Student: Which surface of the Pedobacter ferric uptake regulator family protein does this antibody Fv cover?

Here is the target: MEDQIVNRLRQHGYQLGLRRMIIIQELCRLNRIESAEDFWLILREQHGISWATVYTNLRILVSIGLMEKEAGLKKSCAYRLIHTDHPVIPAYVRT

And here is the starting design: VH: EVQLLESGGGLVQPGGSLRLSCAASGFTFSSYIMGWVRQAPGKGLEWVSSISSSGSRTYYADSVKGRFTISRDNSKNTLYLQMNSLRAEDTAVYYCAKLSFSPDPNDPFYWGQGTLVTVSS VL: DIQMTQSPSSLSASVGDRVTITCRASQYIFIFLNWYQQKPGKAPKLLIYSATSLHSGVPSRFSGSGSGTDFTLTISSLQPEDFATYYCQQNFDVELTFGQGTKVEIK

Co-folded model of the target and the binder:
């Protein structure tokens, strides 16, 4: 999973700095985060990573189809990694 | 609609204690960082404390650290502030707040109406 | 600790005036800055979030600009209901901080 994320990020022109790699590795360990803000607070305390950095990386991973924001939770900050070879493609594109 | 209703304010002598409560409704309380912000009479806004959505992490302004304790009960949708060793400079209106760190227009910062705490001899 | 410095501390203005209030952060906060309006005896009201985004129901005469460390709130044509105190606030870190406030008074 980590290698897949790293490869996809490079394909989209993103650089893999230390803070981004820490975020990716922790996301791979957790697979799903119940609260993006609670996830940030862990990284802030352990690694000094800012909310801006966490938020930006979550948004990037969603935008390139490697994460999705959880459906069905009103005003929720929960996020989940997309593990399958089932990419985030609009249903009308798939058969 | 988001509602935050503070209670427990009042008059207390220096060195005394008070417990503030905030009843929350209109949102999934257990999903959000909550906090307390205060405003002394005629003064600006001062952050007091924050608590993670699970309650596992707490943060305090230096002015209250060691004297105040933030907590939450997610089963009752209630935020608390235990205030011990109160000083005259703790006199303020205390606001309960649903914090927001996201630029999502559907996740704004919300305030309660406040509860007055007066610390006086 | 991220210090927020507002300028000016107070100003006097007439209805119809353009009002500009500035806020400077002691470190880089990207766009994580809110602007609030507060009237006496009331809780603060959110005007601008994420430095430039207008909160729902806020009149279009309010606008925010800036990113990084330097931010501005502008009222394009001051109305009688706009006489209030305005605060900036960073939400870059969990230890929130506010500017000291800018009181806008009628001339």

Tutor: A mostly helical one, where the target's hydrophobic Trp40, Leu41, Trp51, Ala52 and Tyr55 lie among charged Glu37, Asp38, Arg44 and Glu45, with Lys75 on a nearby loop. Every structure and outcome here is computed, and nothing is measured. Numbering runs sequentially along each chain, and binder residues carry VH or VL.

Student: How would you rate VH Gly26Arg + Ile33Leu + Ser53Tyr as a modification?

Tutor: Very harmful, by prediction. VH Ile33 originally rests against target Glu37 and Leu41, VH Ser53 hydrogen-bonds to Asp38 through backbone and side chain, and VH Gly26 has no consistent partner. The mutant yields no reliable complex. Tyrosine may be too bulky for the serine's place, but the three effects cannot be separated.

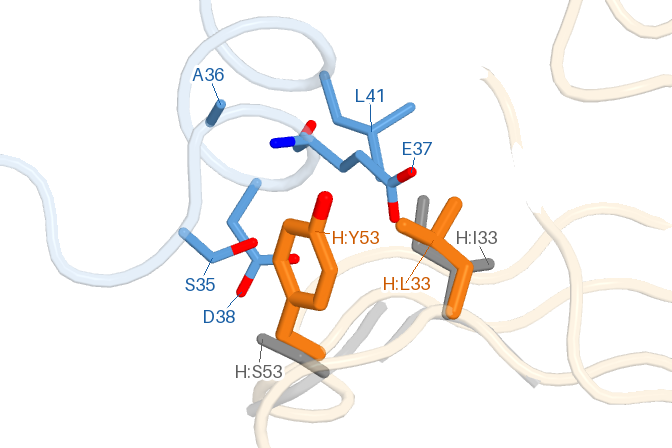
VH Ser53Tyr and Ile33Leu are overlaid on the earlier complex, with old side chains gray, new ones orange, and target Ser35, Ala36, Glu37, Asp38 and Leu41 blue. In every panel, a dashed line is a polar contact in that particular model; the discussion ignores those that don't recur across predictions.

Student: Is VH Thr58Ile predicted to strengthen or weaken binding?

Tutor: To weaken it greatly. VH Thr58 has no lasting contact with the target, so contacts don't explain why the mutant cannot be placed with confidence. Losing the hydroxyl might disturb the loop holding VH Arg57 and Tyr59, which both engage target Glu45.

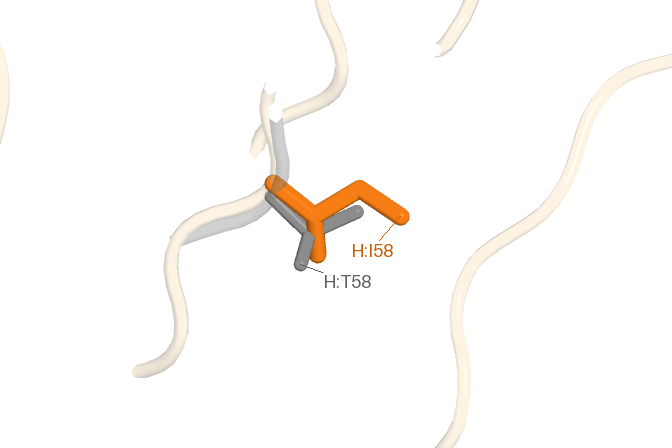
VH Thr58Ile is overlaid on the earlier complex, with no target residue near enough to draw.

Student: Hypothetically, would VL Phe32Leu make this binder worse or better?

Tutor: Far worse, in the prediction. The VL Phe32 ring lies against target Trp51 and Ala52, and with leucine no convincing arrangement emerges. A flat aromatic face probably suits that tryptophan better than a smaller, branched side chain.

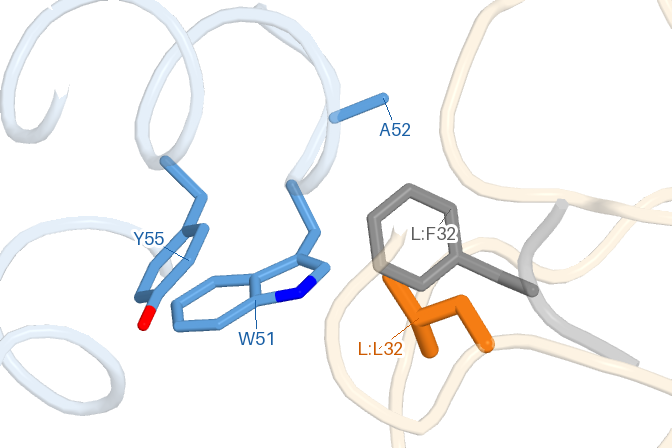
VL Phe32Leu appears with target Trp51, Ala52 and Tyr55.

Student: Where does VH Ile33Tyr land relative to the current lead?

Tutor: Far below it in predicted binding. Isoleucine fits against target Glu37 and Leu41, whereas the tyrosine mutant has no dependable placement. Its long ring may overfill the space beside that helix.

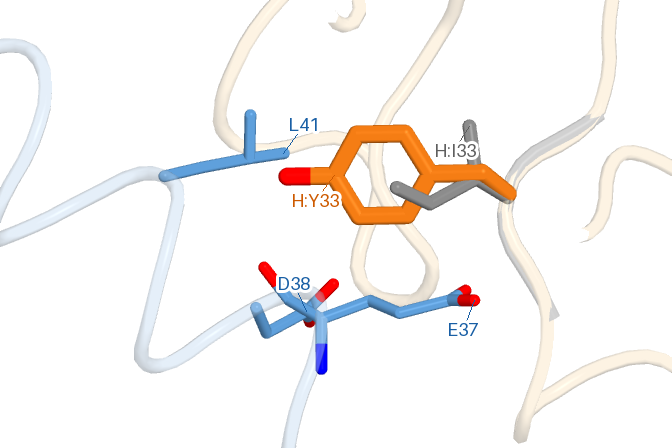
VH Ile33Tyr is superimposed on the earlier complex beside target Glu37, Asp38 and Leu41.

Student: Tell me whether VH Ser52Gly affects binding.

Tutor: It seems to: predicted binding weakens sharply. VH Ser52 only grazes target Asp38 and Leu41, too little to explain why the whole complex becomes uncertain. Glycine may loosen the loop that presents VH Ser53 and Ser54 to the target's Asp38.

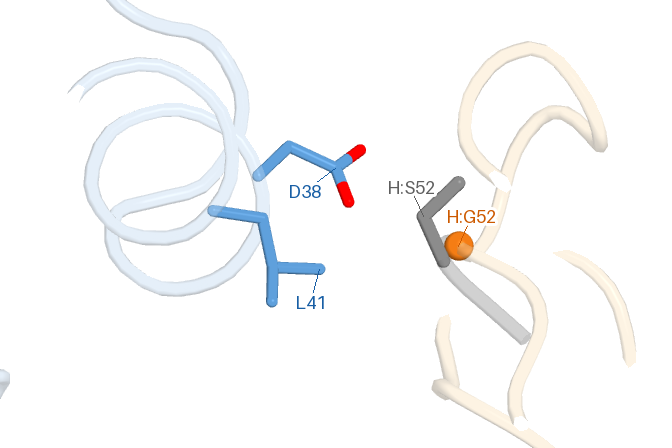
VH Ser52Gly appears with target Asp38 and Leu41.

Student: Rate VH Pro103Ser for me.

Tutor: Most likely very harmful to modelled binding. VH Pro103 sits against target Tyr55, and the mutant gives no trustworthy complex. Proline offers a nonpolar ring and restrains the backbone, and losing either could matter.

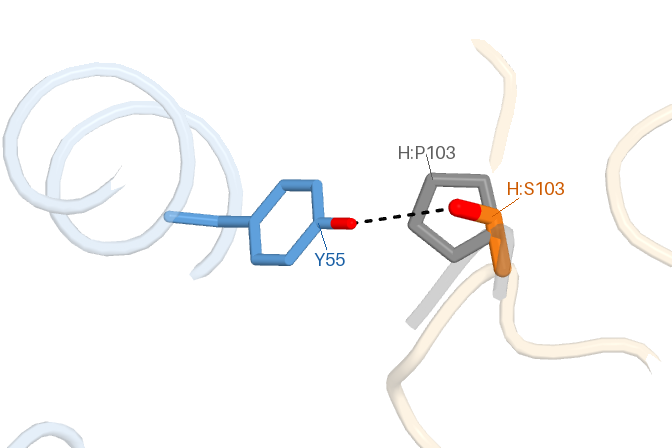
VH Pro103Ser is shown beside target Tyr55.

Student: Should VH Ser54Asp + VH Phe101Leu + VL Val94Trp strengthen or weaken binding?

Tutor: It is predicted to weaken it severely. Beforehand, the VH Ser54 backbone bonds to target Asp38, VH Phe101 nestles among target Glu37, Trp40 and Trp51, and VL Val94 meets target Trp40, Leu41 and Arg44. Afterwards, the binder's position is unresolved. Repulsion between aspartates, a lost ring and a crowded tryptophan are all plausible causes.

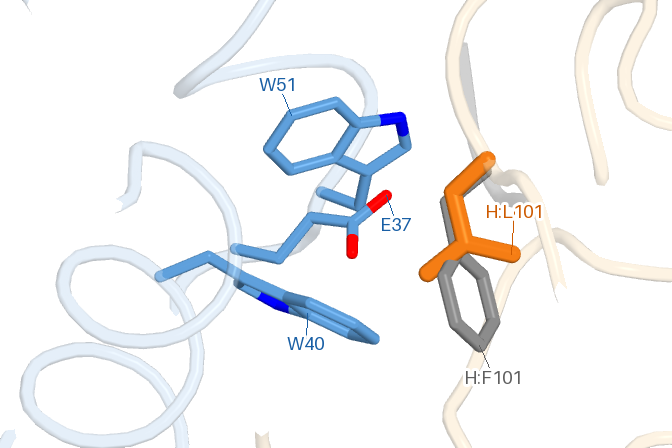
VH Phe101Leu is overlaid on the earlier complex with target Glu37, Trp40 and Trp51.

Student: Would VH Ser31Thr make for a worse binder or a better one?

Tutor: Much worse, as computed. VH Ser31 merely brushes target Ser35, yet one added methyl group leaves no credible complex. The contacts don't account for that.

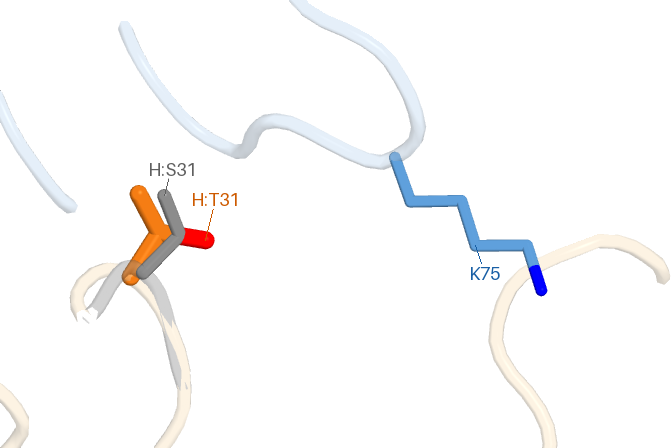
VH Ser31Thr is superimposed on the earlier complex near target Lys75.

Student: Where does VL Val94Ile stand against the current lead?

Tutor: Far above it in predicted binding, so it replaces the starting design as lead. Like valine, isoleucine contacts target Trp40, Leu41 and Arg44, and its extra carbon may fill that largely nonpolar space more snugly. Elsewhere, VH Tyr32 gains contact with target Cys77, while VL Glu95 loses its salt bridge to target Arg44.

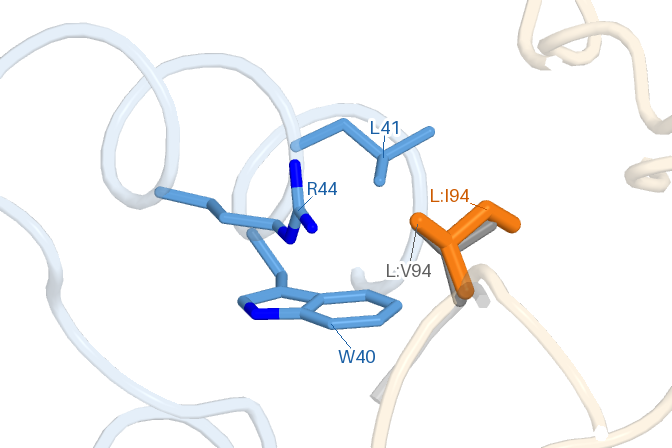
VL Val94Ile appears with target Trp40, Leu41 and Arg44.

Student: Does VL Phe32Leu affect binding on this background?

Tutor: Apparently so: predicted binding weakens, though less drastically than before. Leucine keeps the contact with target Trp51 but gives up Ala52, again suggesting that the ring covers this patch better.

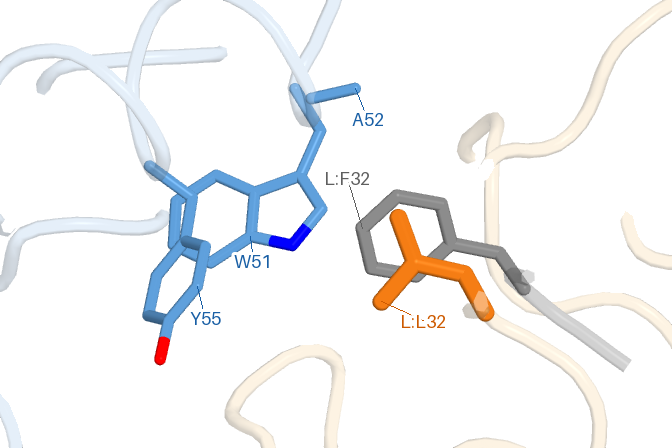
VL Phe32Leu is drawn beside target Trp51, Ala52 and Tyr55.

Student: How do you rate VH Tyr32His + Ser54Lys + Phe101Leu?

Tutor: Very harmful, the prediction says. VH His32 still touches target Cys77, but loses tyrosine's packing against Lys75 and its hydrogen bonds to the Lys75 and Ser76 backbone. VH Lys54 trades a backbone bond to target Asp38 for a salt bridge with Glu34. VH Leu101 keeps phenylalanine's partners, perhaps covering them less fully. No single substitution can be blamed, but a new salt bridge evidently guarantees nothing.

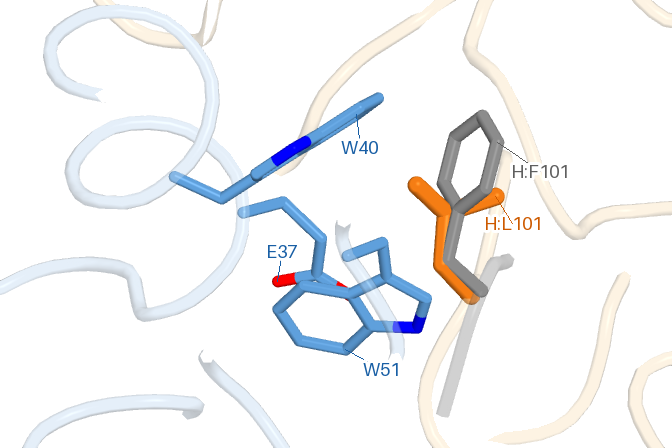
VH Phe101Leu appears with target Glu37, Trp40 and Trp51.

Student: Is VH Ser31Asp expected to strengthen or weaken binding?

Tutor: Neither; predicted binding stays about the same, and the substitution is not kept. Serine skims target Glu34 and Ser35, while aspartate skims Ser35 and Cys77. VH Tyr32 lets go of target Lys75 at no evident net cost. Given threonine's result on the starting design, I wouldn't call this position freely changeable.

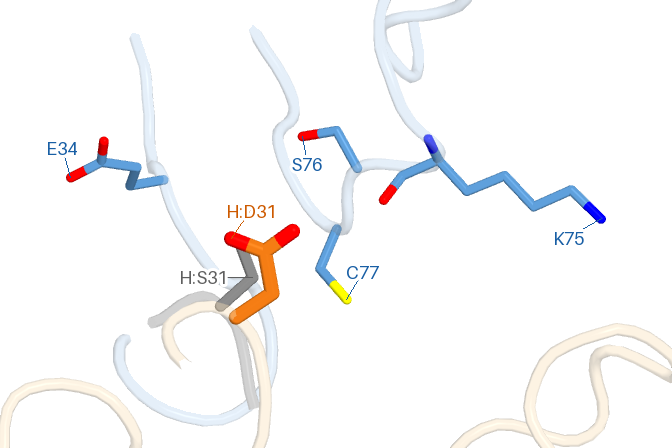
VH Ser31Asp is shown with target Glu34, Lys75, Ser76 and Cys77.

Student: Hypothetically, is the binder worse or better with VL Asn91His?

Tutor: Better, by prediction, and this mutant becomes the current lead. Both side chains make only glancing contact with target Trp51. However, VL Phe32 now reaches target Tyr55, while VH Ser54 loses its bond to target Asp38 and VL Ile94 leaves target Trp40. The benefit may be indirect, through a small shift in how the loops sit.

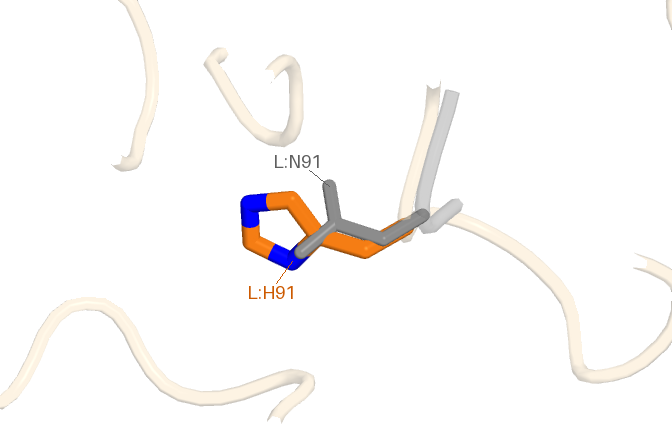
VL Asn91His is shown with no target residue near enough to draw.

Student: Where does VL Phe32Arg land relative to that lead?

Tutor: Far below it, as modelled. Phenylalanine lies against target Trp51, Ala52 and Tyr55, whereas arginine hardly reaches the first two. VH Tyr59 also loses its hydrogen bond to target Glu45, and gains elsewhere don't compensate. A flexible, charged side chain seems a poor match for this aromatic patch.

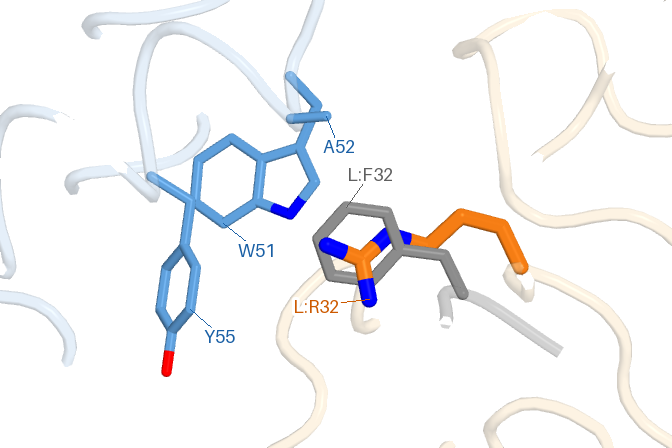
VL Phe32Arg appears with target Trp51, Ala52 and Tyr55.

Student: Tell me whether VH Phe101Ala makes a difference.

Tutor: It seems to: computed binding falls steeply. VH Phe101 makes backbone hydrogen bonds to target Glu37 and Trp51 and packs against both, plus Trp40. Alanine could in principle keep those bonds, yet no reliable complex results, suggesting that the side chain's bulk matters.

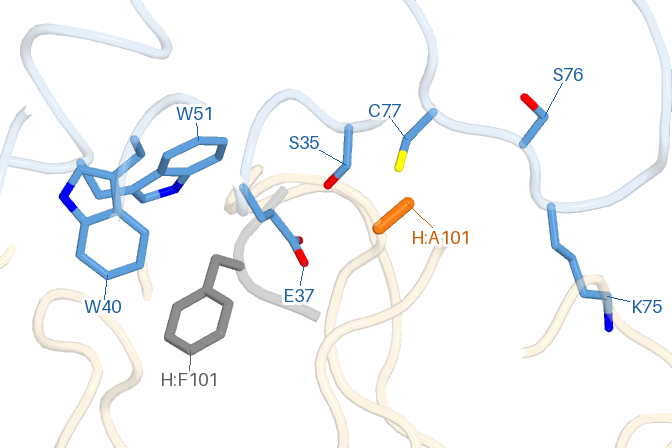
VH Phe101Ala is overlaid on the earlier complex among target residues including Glu37, Trp40 and Trp51.

Student: How would you rate VH Ser102Phe + VL Phe30Leu + VL Phe92Asn?

Tutor: Most likely beneficial: predicted binding improves, and all three are kept. VH Ser102 only brushes the target, but phenylalanine there settles against Ala36, Trp51, Tyr55 and Tyr79. VL Leu30 reaches target Ala52 and Tyr55, where its predecessor has no stable contact. VL Asn92 exchanges packing against target Ser50 and Ala52 for hydrogen bonds to the backbone of Trp51 and Ala52.

The salt bridge from VL Glu95 to target Arg44 returns, while losses include the one from VH Asp104 to target Lys69. Broader hydrophobic coverage and new hydrogen bonds plausibly outweigh the losses, but the credit belongs to the set.

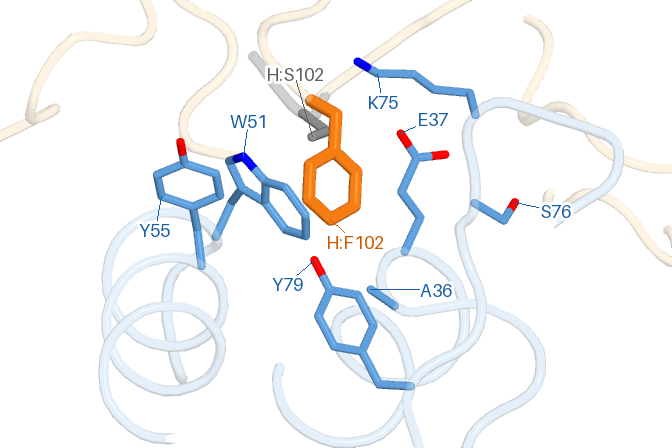
VH Ser102Phe appears among target residues including Ala36, Trp51, Tyr55 and Tyr79.

Student: Which design is best overall?

Tutor: The one carrying VH Ser102Phe and VL Phe30Leu + Asn91His + Phe92Asn + Val94Ile. Its interface is confidently modelled, and it is predicted to bind far better than the start.

Its sequence is: VH: EVQLLESGGGLVQPGGSLRLSCAASGFTFSSYIMGWVRQAPGKGLEWVSSISSSGSRTYYADSVKGRFTISRDNSKNTLYLQMNSLRAEDTAVYYCAKLSFFPDPNDPFYWGQGTLVTVSS VL: DIQMTQSPSSLSASVGDRVTITCRASQYILIFLNWYQQKPGKAPKLLIYSATSLHSGVPSRFSGSGSGTDFTLTISSLQPEDFATYYCQQHNDIELTFGQGTKVEIK

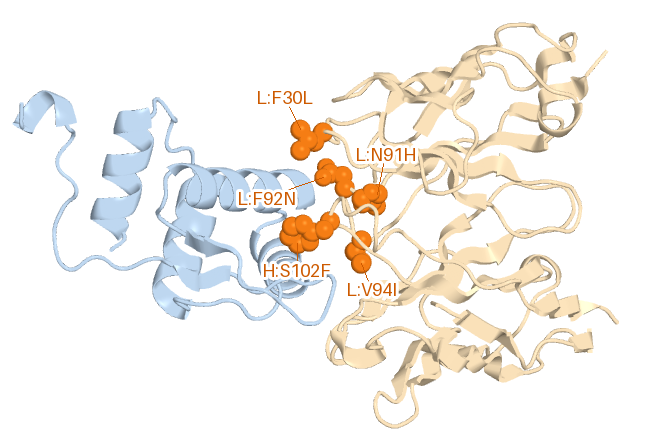
The whole final complex shows the target in pale blue and the binder in pale orange, with side chains that differ from the start as orange spheres.

Student: So what does this target want from a binder?

Tutor: The predictions favor hydrophobic cover around target Trp40, Trp51, Ala52 and Tyr55, supplied by VH Phe101, VL Phe32 and VH Pro103. Beside target Leu41 they favor isoleucine at both VH 33 and VL 94. They also prefer VL His91 and, as a group, VH Phe102, VL Leu30 and VL Asn92. Around that core, the best design retains polar partners: VH Ser53 for target Asp38, VH Arg57 for target Glu45, and VL Asp93 and Glu95 for target Arg44.

They disfavor shrinking VH Phe101, putting leucine or arginine at VL 32, tyrosine at VH 33 or serine at VH 103. They also argue against VH Ser31Thr, Ser52Gly and Thr58Ile, at least on the starting design, even though those positions make little or no contact with the target.